Substitutions in a nanobody designed against IbaG

The target was the bacterial acid stress protein IbaG, and the binder was a nanobody with three complementarity-determining regions (CDRs).

Target sequence: MQPNEVKALLESRIDGCQFHIQGEGCNFQVIAVGDAFEGLSPVKRQQLVYAALSDEIASGALHAISIKTFTPTQWQTAPENVQ

Starting nanobody: AVQLQASGGGFVQPGGSLRLSCAASGFPIDYSTMGWFRQAPGKEREFVSAIIAIGGTTYYADSVKGRFTISRDNSKNTVYLQMNSLRAEDTATYYCARSPNVSSSRIPLADAYDVWGQGTQVTVSS

Structure prediction before any mutation:
């Protein structure tokens, strides 16, 4: 899959989130920023993003995914936010 | 293959109770938003209730709020609809459905549900 395709799936499946996708082939890094993570433990945040892609992981369209999650407040000071 | 099997419908008197079951296969039930819909003859299919993936936030149509309860049992990969204080207006075919949408501040629209179970008939009659 292409990064833009992964981003489109995530945006359609998780409301109110921004996604930054890097990678190629079936291996991607996902940075997810959104209010959807408010009140979720770190494990639940990971599960949310993983669950949104679980069909594609099960089919083999995605193989390895690295996930980092932020609320919008956390994003403002995150080292990953280079803008 | 992703499949849903709804059951538990039947005949009941007004004021009675039923519990519908929706057994899922091919995916973990808590990784998808699960919904119940119903359709009476000559009417459009309408939303009844939903449970959101992962965190399990629940939503209800106004017409059923306070009477129906959606729940899930991840160990049985099954979603339930407990229907109490049933009325004649609740008579319909009930469908369970799955949406890949996993987090939402609002209920996915019906066209966002990509897997539908067979209907189970609920008849409320005096």
């Amino acid at each position: 899959m292409q990064p833009n395709e992964v981003k489109a799936l995530l945006e359609s499946r998780i409301d109110g989130c921004q996604f930054h996708i890097q990678g190629e082939g079936c291996n991607f890094q996902v940075i997810a920023v959104g209010d959807a993570f408010e009140g979720l433990s770190p494990v639940k945040r990971q599960q949310l993003v993983y669950a949104a892609l679980s069909d594609e992981i099960a089919s083999g369209a995605l193989h390895a995914i690295s996930i980092k999650t932020f609320t919008p407040t956390q994003w403002q000071t995150a080292p990953e936010n280079v803008q | 293959a992703v499949q849903l099997q709804a059951s538990g419908g039947g005949f009941v008197q007004p004021g009675g109770s039923l519990r519908l079951s929706c057994a899922a296969s091919g995916f973990p039930i808590d990784y998808s938003t699960m919904g119940w819909f119903r359709q009476a003859p000559g009417k459009e299919r309408e939303f009844v209730s939903a449970i959101i993936a992962i965190g399990g936030t629940t939503y209800y149509a106004d017409s059923v709020k306070g009477r129906f309860t959606i729940s899930r049992d991840n160990s049985k990969n099954t979603v339930y609809l407990q229907m109490n204080s049933l009325r004649a207006e609740d008579t319909a075919t009930y469908y369970c459905a799955r949406s890949p949408n996993v987090s939402s501040s609002r209920i996915p629209l019906a066209d966002a549900y990509d897997v539908w179970g067979q209907g189970t008939q609920v008849t409320v009659s005096s």

Residues were numbered sequentially along each chain, not by an antibody scheme. The site on IbaG included a helical face running from Lys44 to Asp55 and a neighbouring segment, Ser12 to Asp15, where another helix gave way to a loop. All structures were generated by a model, and the effects on binding were predicted from them rather than measured.

1. The first round changed tyrosine 31 to asparagine in CDR1, where the tyrosine had rested against target Tyr50 and Ala51. Predicted affinity was reduced, and the starting nanobody remained the working design. The variant could not be placed reliably, but a small polar amide was probably a poor replacement for a broad aromatic surface.

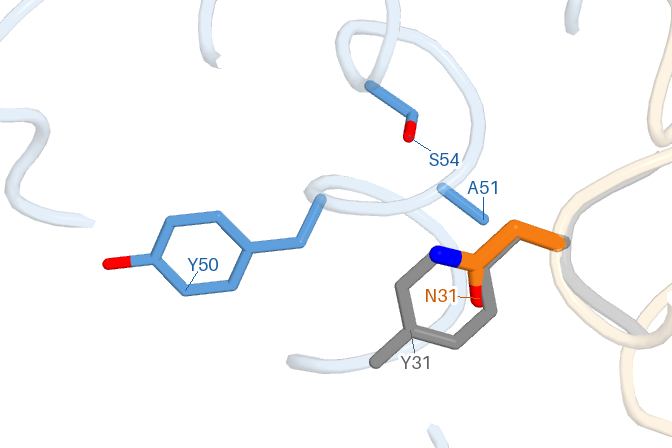
Tyrosine 31 to asparagine, with the old side chain in gray, the new one in orange, and target Tyr50, Ala51 and Ser54 in blue. Dashes in these pictures mark polar contacts in a single prediction; the description keeps to bonds found in a majority of the models.

2. The substitution of arginine 98 to histidine altered a CDR3 residue that had formed a salt bridge with target Asp55. Modelled binding moved sharply downward relative to the working design. No dependable pose emerged; histidine, shorter and mostly uncharged, was presumably unable to maintain the bridge.

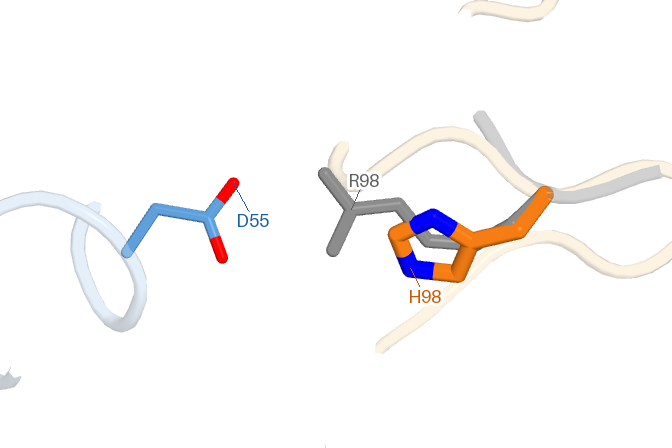
Arginine 98 to histidine, overlaid on the earlier design's pose, with target Asp55.

3. Also in CDR3, asparagine 101 to arginine replaced a residue that had lain against target Arg13. The variant was expected to bind more strongly and became the working design. Arg101 touched the same target arginine, so the contacts alone did not explain the gain.

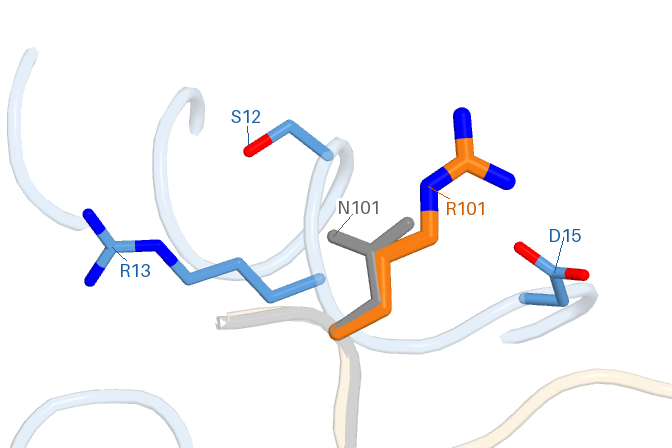
Asparagine 101 to arginine, with target Ser12, Arg13 and Asp15.

4. This round combined glycine 55 to glutamate in CDR2 with alanine 110 to proline in CDR3; neither original residue had touched the target consistently. Predicted affinity improved, and both substitutions were carried forward. Binder Glu55 now met target Leu40, while Pro110 made no lasting contact. Binder Arg101 gained a hydrogen bond to the target's Ser12 backbone and a salt bridge with its Asp15, against which binder Ser103 also settled. Binder Ile54 lost contact with target Lys44, and binder Ser103 and Ser104 lost hydrogen bonds to target Arg13 and Asp15, respectively. Added packing or a stiffer CDR3 may have helped, but neither substitution was tested alone.

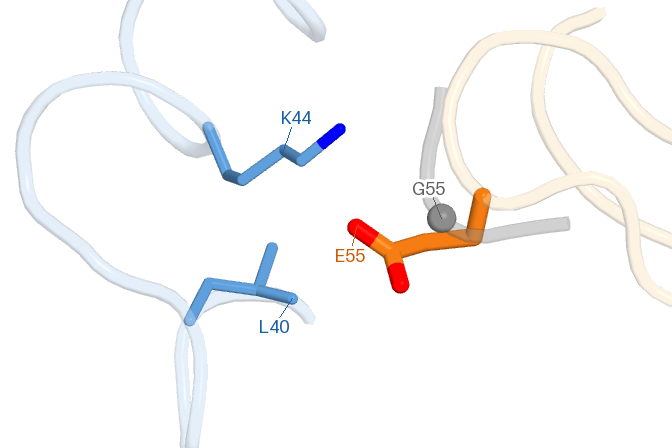
Glycine 55 to glutamate, with target Leu40 and Lys44.

5. Isoleucine 54 to glutamine in CDR2 was paired with valine 102 to tyrosine in CDR3. The isoleucine had touched target Gln47 and Ala51; the valine had sat among target Ile14, Leu48, Ala51 and Ala52, sharing a backbone hydrogen bond with Arg13. In the model, binding fell far below that of the working design. The pose was uncertain. Tyrosine may have crowded a compact hydrophobic patch, or glutamine may have weakened nonpolar packing, but the effects could not be separated.

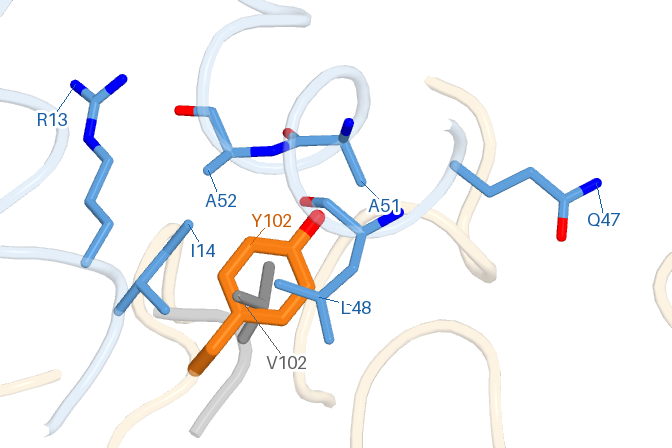
Valine 102 to tyrosine, overlaid on the earlier design's pose, with target Ile14, Leu48, Ala51 and Ala52.

6. Tyrosine 31 to methionine replaced the ring beside target Tyr50 and Ala51 with a flexible chain. Binding was expected to be weaker than the working design's. Methionine reached both residues, suggesting that the shape of the contacting surface mattered as well as its reach.

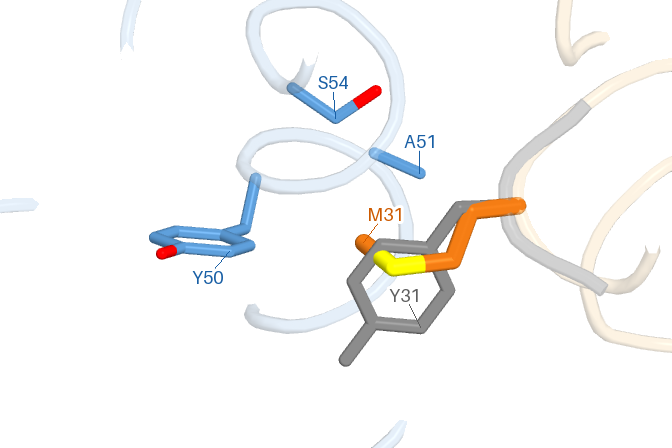
Tyrosine 31 to methionine, with target Tyr50, Ala51 and Ser54.

7. Tyrosine 31 to glycine removed the same side chain from against target Tyr50 and Ala51. Computed affinity was greatly reduced. Glycine only grazed Ala51, and a new contact between binder Arg101 and target Arg13 apparently could not offset the lost packing.

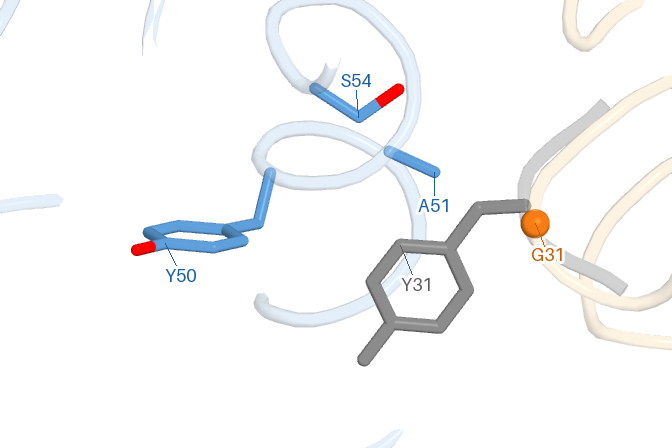
Tyrosine 31 to glycine, with target Tyr50, Ala51 and Ser54.

8. Arginine 101 to asparagine restored the starting residue where arginine had hydrogen-bonded to the target's Ser12 backbone and paired with its Asp15. Predicted binding moved steeply downward. Asparagine merely brushed target Ser12 and Arg13, probably lacking the length and charge for arginine's interactions.

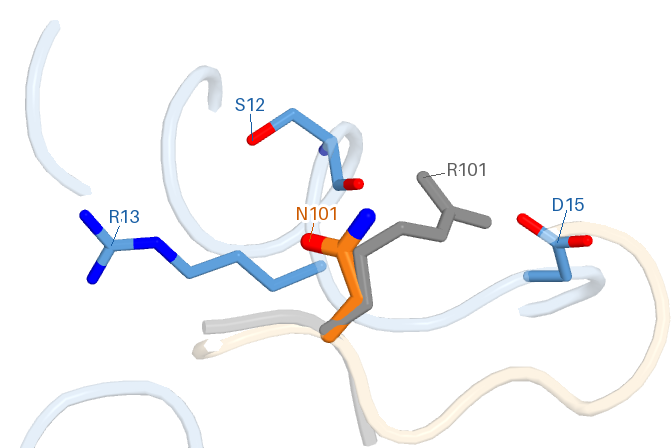
Arginine 101 to asparagine, with target Ser12, Arg13 and Asp15.

9. Arginine 101 to histidine again changed the partner of target Ser12 and Asp15. The variant was expected to bind far more weakly than the working design. Histidine kept the Ser12 hydrogen bond and lay against target Ser12 and Arg13, but formed no salt bridge. Binder Ser103 exchanged its packing on target Asp15 for backbone hydrogen bonds to that residue and Arg13, while binder Ser105 lost a bond to Asp15. Both replacements of Arg101 thus pointed to the importance of its charge pair.

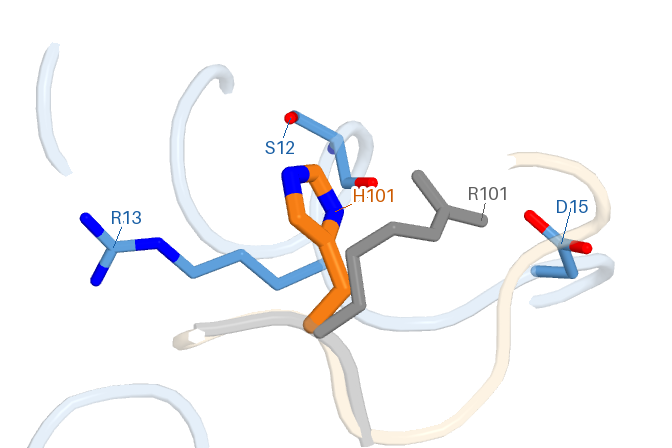
Arginine 101 to histidine, with target Ser12, Arg13 and Asp15.

10. In CDR1, serine 32 to histidine changed a residue that had made no persistent contact with IbaG. Predicted affinity improved, and the substitution joined the working design. His32 hydrogen-bonded to target Asp55, and the backbone of binder Ser104 gained a bond to target Asp15. The longer side chain plausibly reached a carboxylate that serine could not, giving Asp55 a partner alongside binder Arg98.

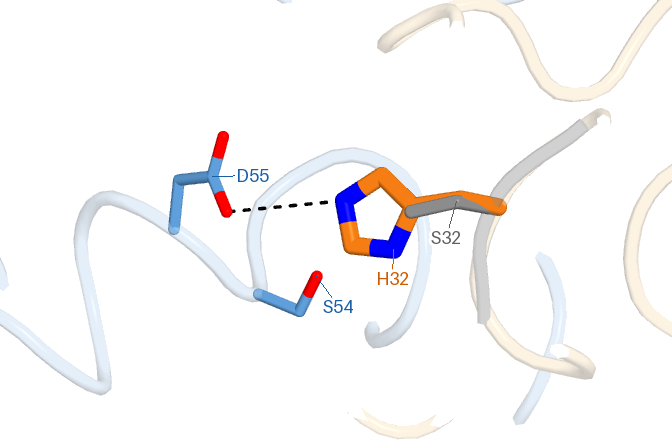
Serine 32 to histidine, with target Ser54 and Asp55.

11. Isoleucine 54 to threonine altered the CDR2 residue then resting on target Gln47, Leu48 and Ala51. Modelled binding dropped far below the working design's. Threonine scarcely reached those residues. Binder Tyr31 left target Tyr50 and Ala51 for target Ser54, to which binder His32 also bonded, and binder Glu55 lost target Leu40. Isoleucine's larger nonpolar surface may therefore have helped to seat both CDR1 and CDR2.

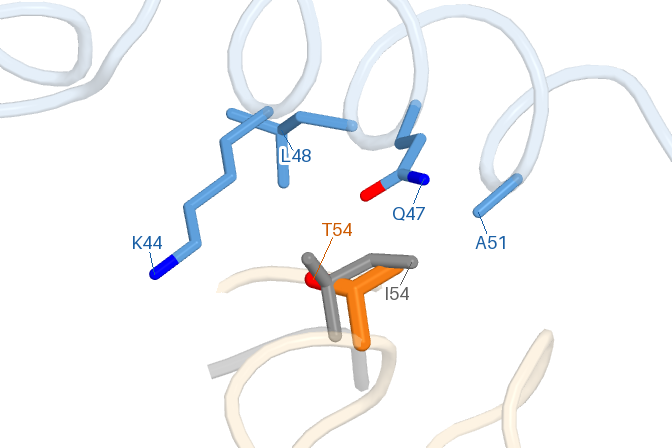
Isoleucine 54 to threonine, with target Lys44, Gln47, Leu48 and Ala51.

12. Serine 105 to tyrosine replaced a CDR3 residue that had hydrogen-bonded to target Asp15 through both backbone and side chain. Much weaker binding was expected. Tyrosine leaned on Asp15 without either bond. Binder Ser103 bonded to that aspartate's side chain instead of its backbone and lost target Ile14, while binder Glu55 lost target Leu40. The bulky ring probably could not reproduce serine's close hydrogen-bonding geometry.

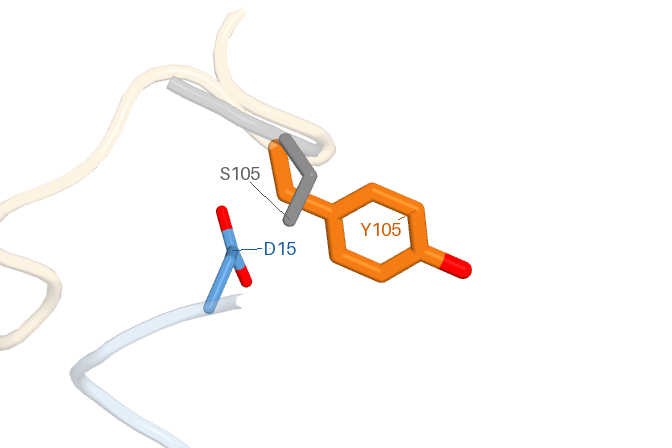
Serine 105 to tyrosine, with target Asp15.

13. Arginine 98 to tyrosine changed the binder's salt-bridge partner for target Asp55. Computed affinity was greatly reduced. As with histidine, the model found no reliable arrangement, consistent with a need for a long, positively charged side chain here.

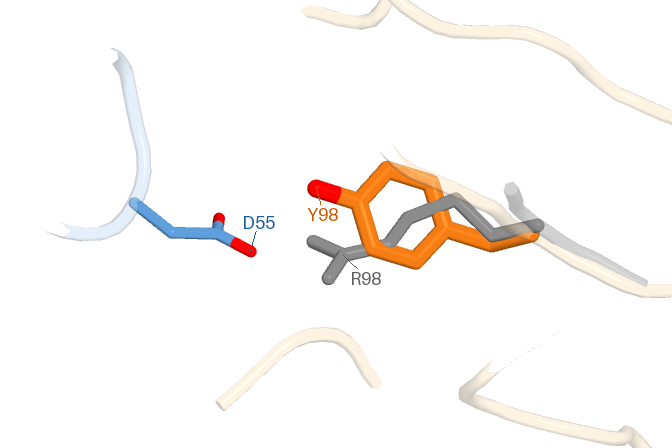
Arginine 98 to tyrosine, overlaid on the earlier design's pose, with target Asp55.

14. Serine 103 to alanine altered a CDR3 residue that had touched target Ile14 and Asp15 and hydrogen-bonded to the latter's backbone. Predicted binding moved sharply downward. Alanine preserved the packing but not the bond, suggesting that the hydroxyl helped to position the loop. Binder His32 also switched its hydrogen bond from target Asp55 to Ser54, and binder Ile54 lost target Leu48.

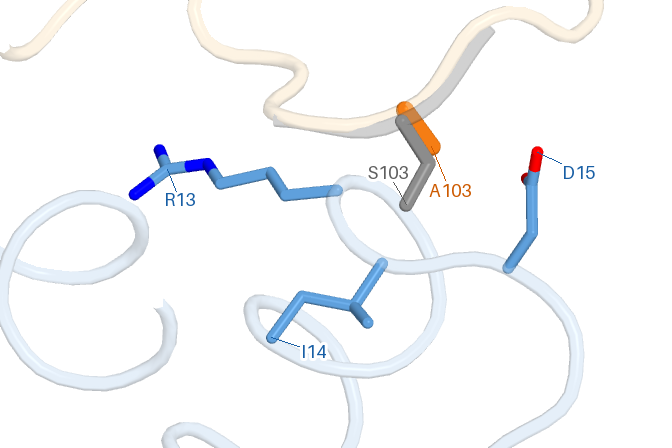
Serine 103 to alanine, with target Arg13, Ile14 and Asp15.

15. Arginine 98 to lysine exchanged the residue paired with target Asp55 for another cation. Binding was expected to be far weaker than the working design's. The salt bridge survived and binder His32 gained a bond to target Ser54, but binder Ile54 and Glu55 lost target Leu48 and Leu40, respectively, and binder Ser104 lost its backbone bond to target Asp15. Charge alone seemed insufficient; arginine's reach and planar guanidinium group may have set the alignment of the wider interface.

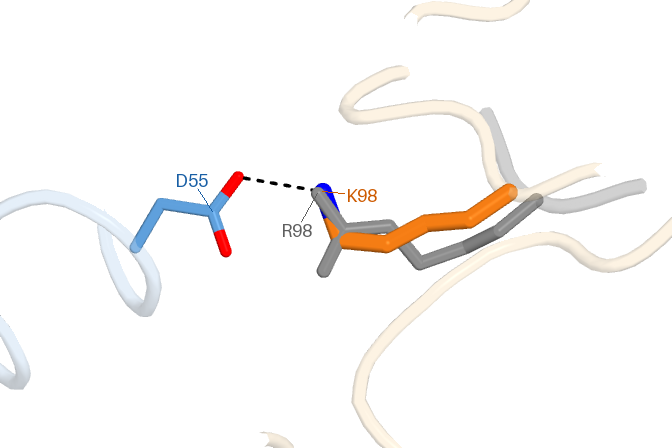
Arginine 98 to lysine, with target Asp55.

16. Tyrosine 31 to leucine put a branched aliphatic group where the ring had met target Tyr50 and Ala51. Predicted affinity was greatly reduced. Leucine retained only the Ala51 contact. Binder His32 shifted from target Asp55 to Ser54, binder Ile54 lost target Leu48, and binder Ser103 lost target Ile14 while gaining a bond to Asp15. Hydrophobicity apparently could not replace tyrosine's shape, although the contacts did not explain why leucine cost more than asparagine had in an earlier background.

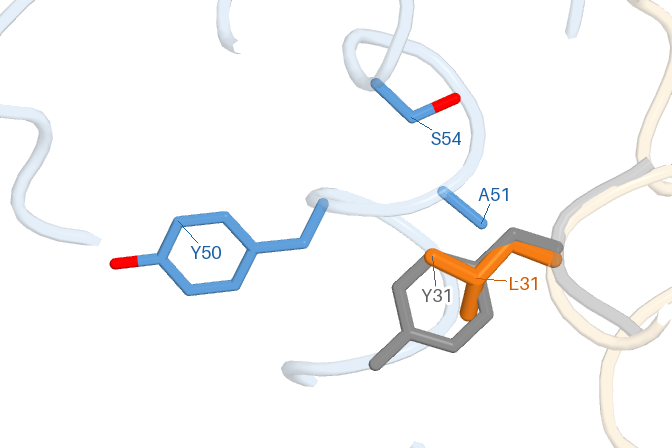
Tyrosine 31 to leucine, with target Tyr50, Ala51 and Ser54.

The best design overall was that of round 10, which was predicted to bind far better than the starting nanobody and had a confidently modelled interface. It carried serine 32 to histidine, glycine 55 to glutamate, asparagine 101 to arginine and alanine 110 to proline.

Final nanobody: AVQLQASGGGFVQPGGSLRLSCAASGFPIDYHTMGWFRQAPGKEREFVSAIIAIEGTTYYADSVKGRFTISRDNSKNTVYLQMNSLRAEDTATYYCARSPRVSSSRIPLPDAYDVWGQGTQVTVSS

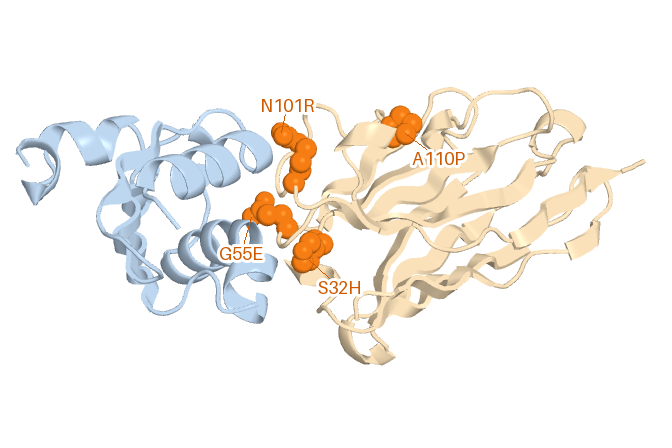
The final complex, with IbaG in pale blue, the nanobody in pale orange, and side chains differing from the start as orange spheres.

Taken together, the predictions favored a nonpolar centre flanked by polar contacts to two target aspartates. At the centre, they favored the binder's aromatic Tyr31 against target Tyr50 and Ala51, and its branched, hydrophobic Ile54 and Val102 around target Leu48 and Ala51, although Val102 was never varied alone. Target Asp55 was best served by binder Arg98 and a hydrogen-bonding histidine at position 32. Target Asp15 was best served by the long, cationic Arg101 and the binder's serines at 103 to 105, with small hydroxyl side chains preferred at 103 and 105. Binder Glu55 and Pro110 were supported only as a pair. The predictions argued against removing the ring at binder position 31, making 54 smaller and more polar, deleting the hydroxyl at 103, adding a bulky ring at 105, or replacing either arginine, even with lysine at 98.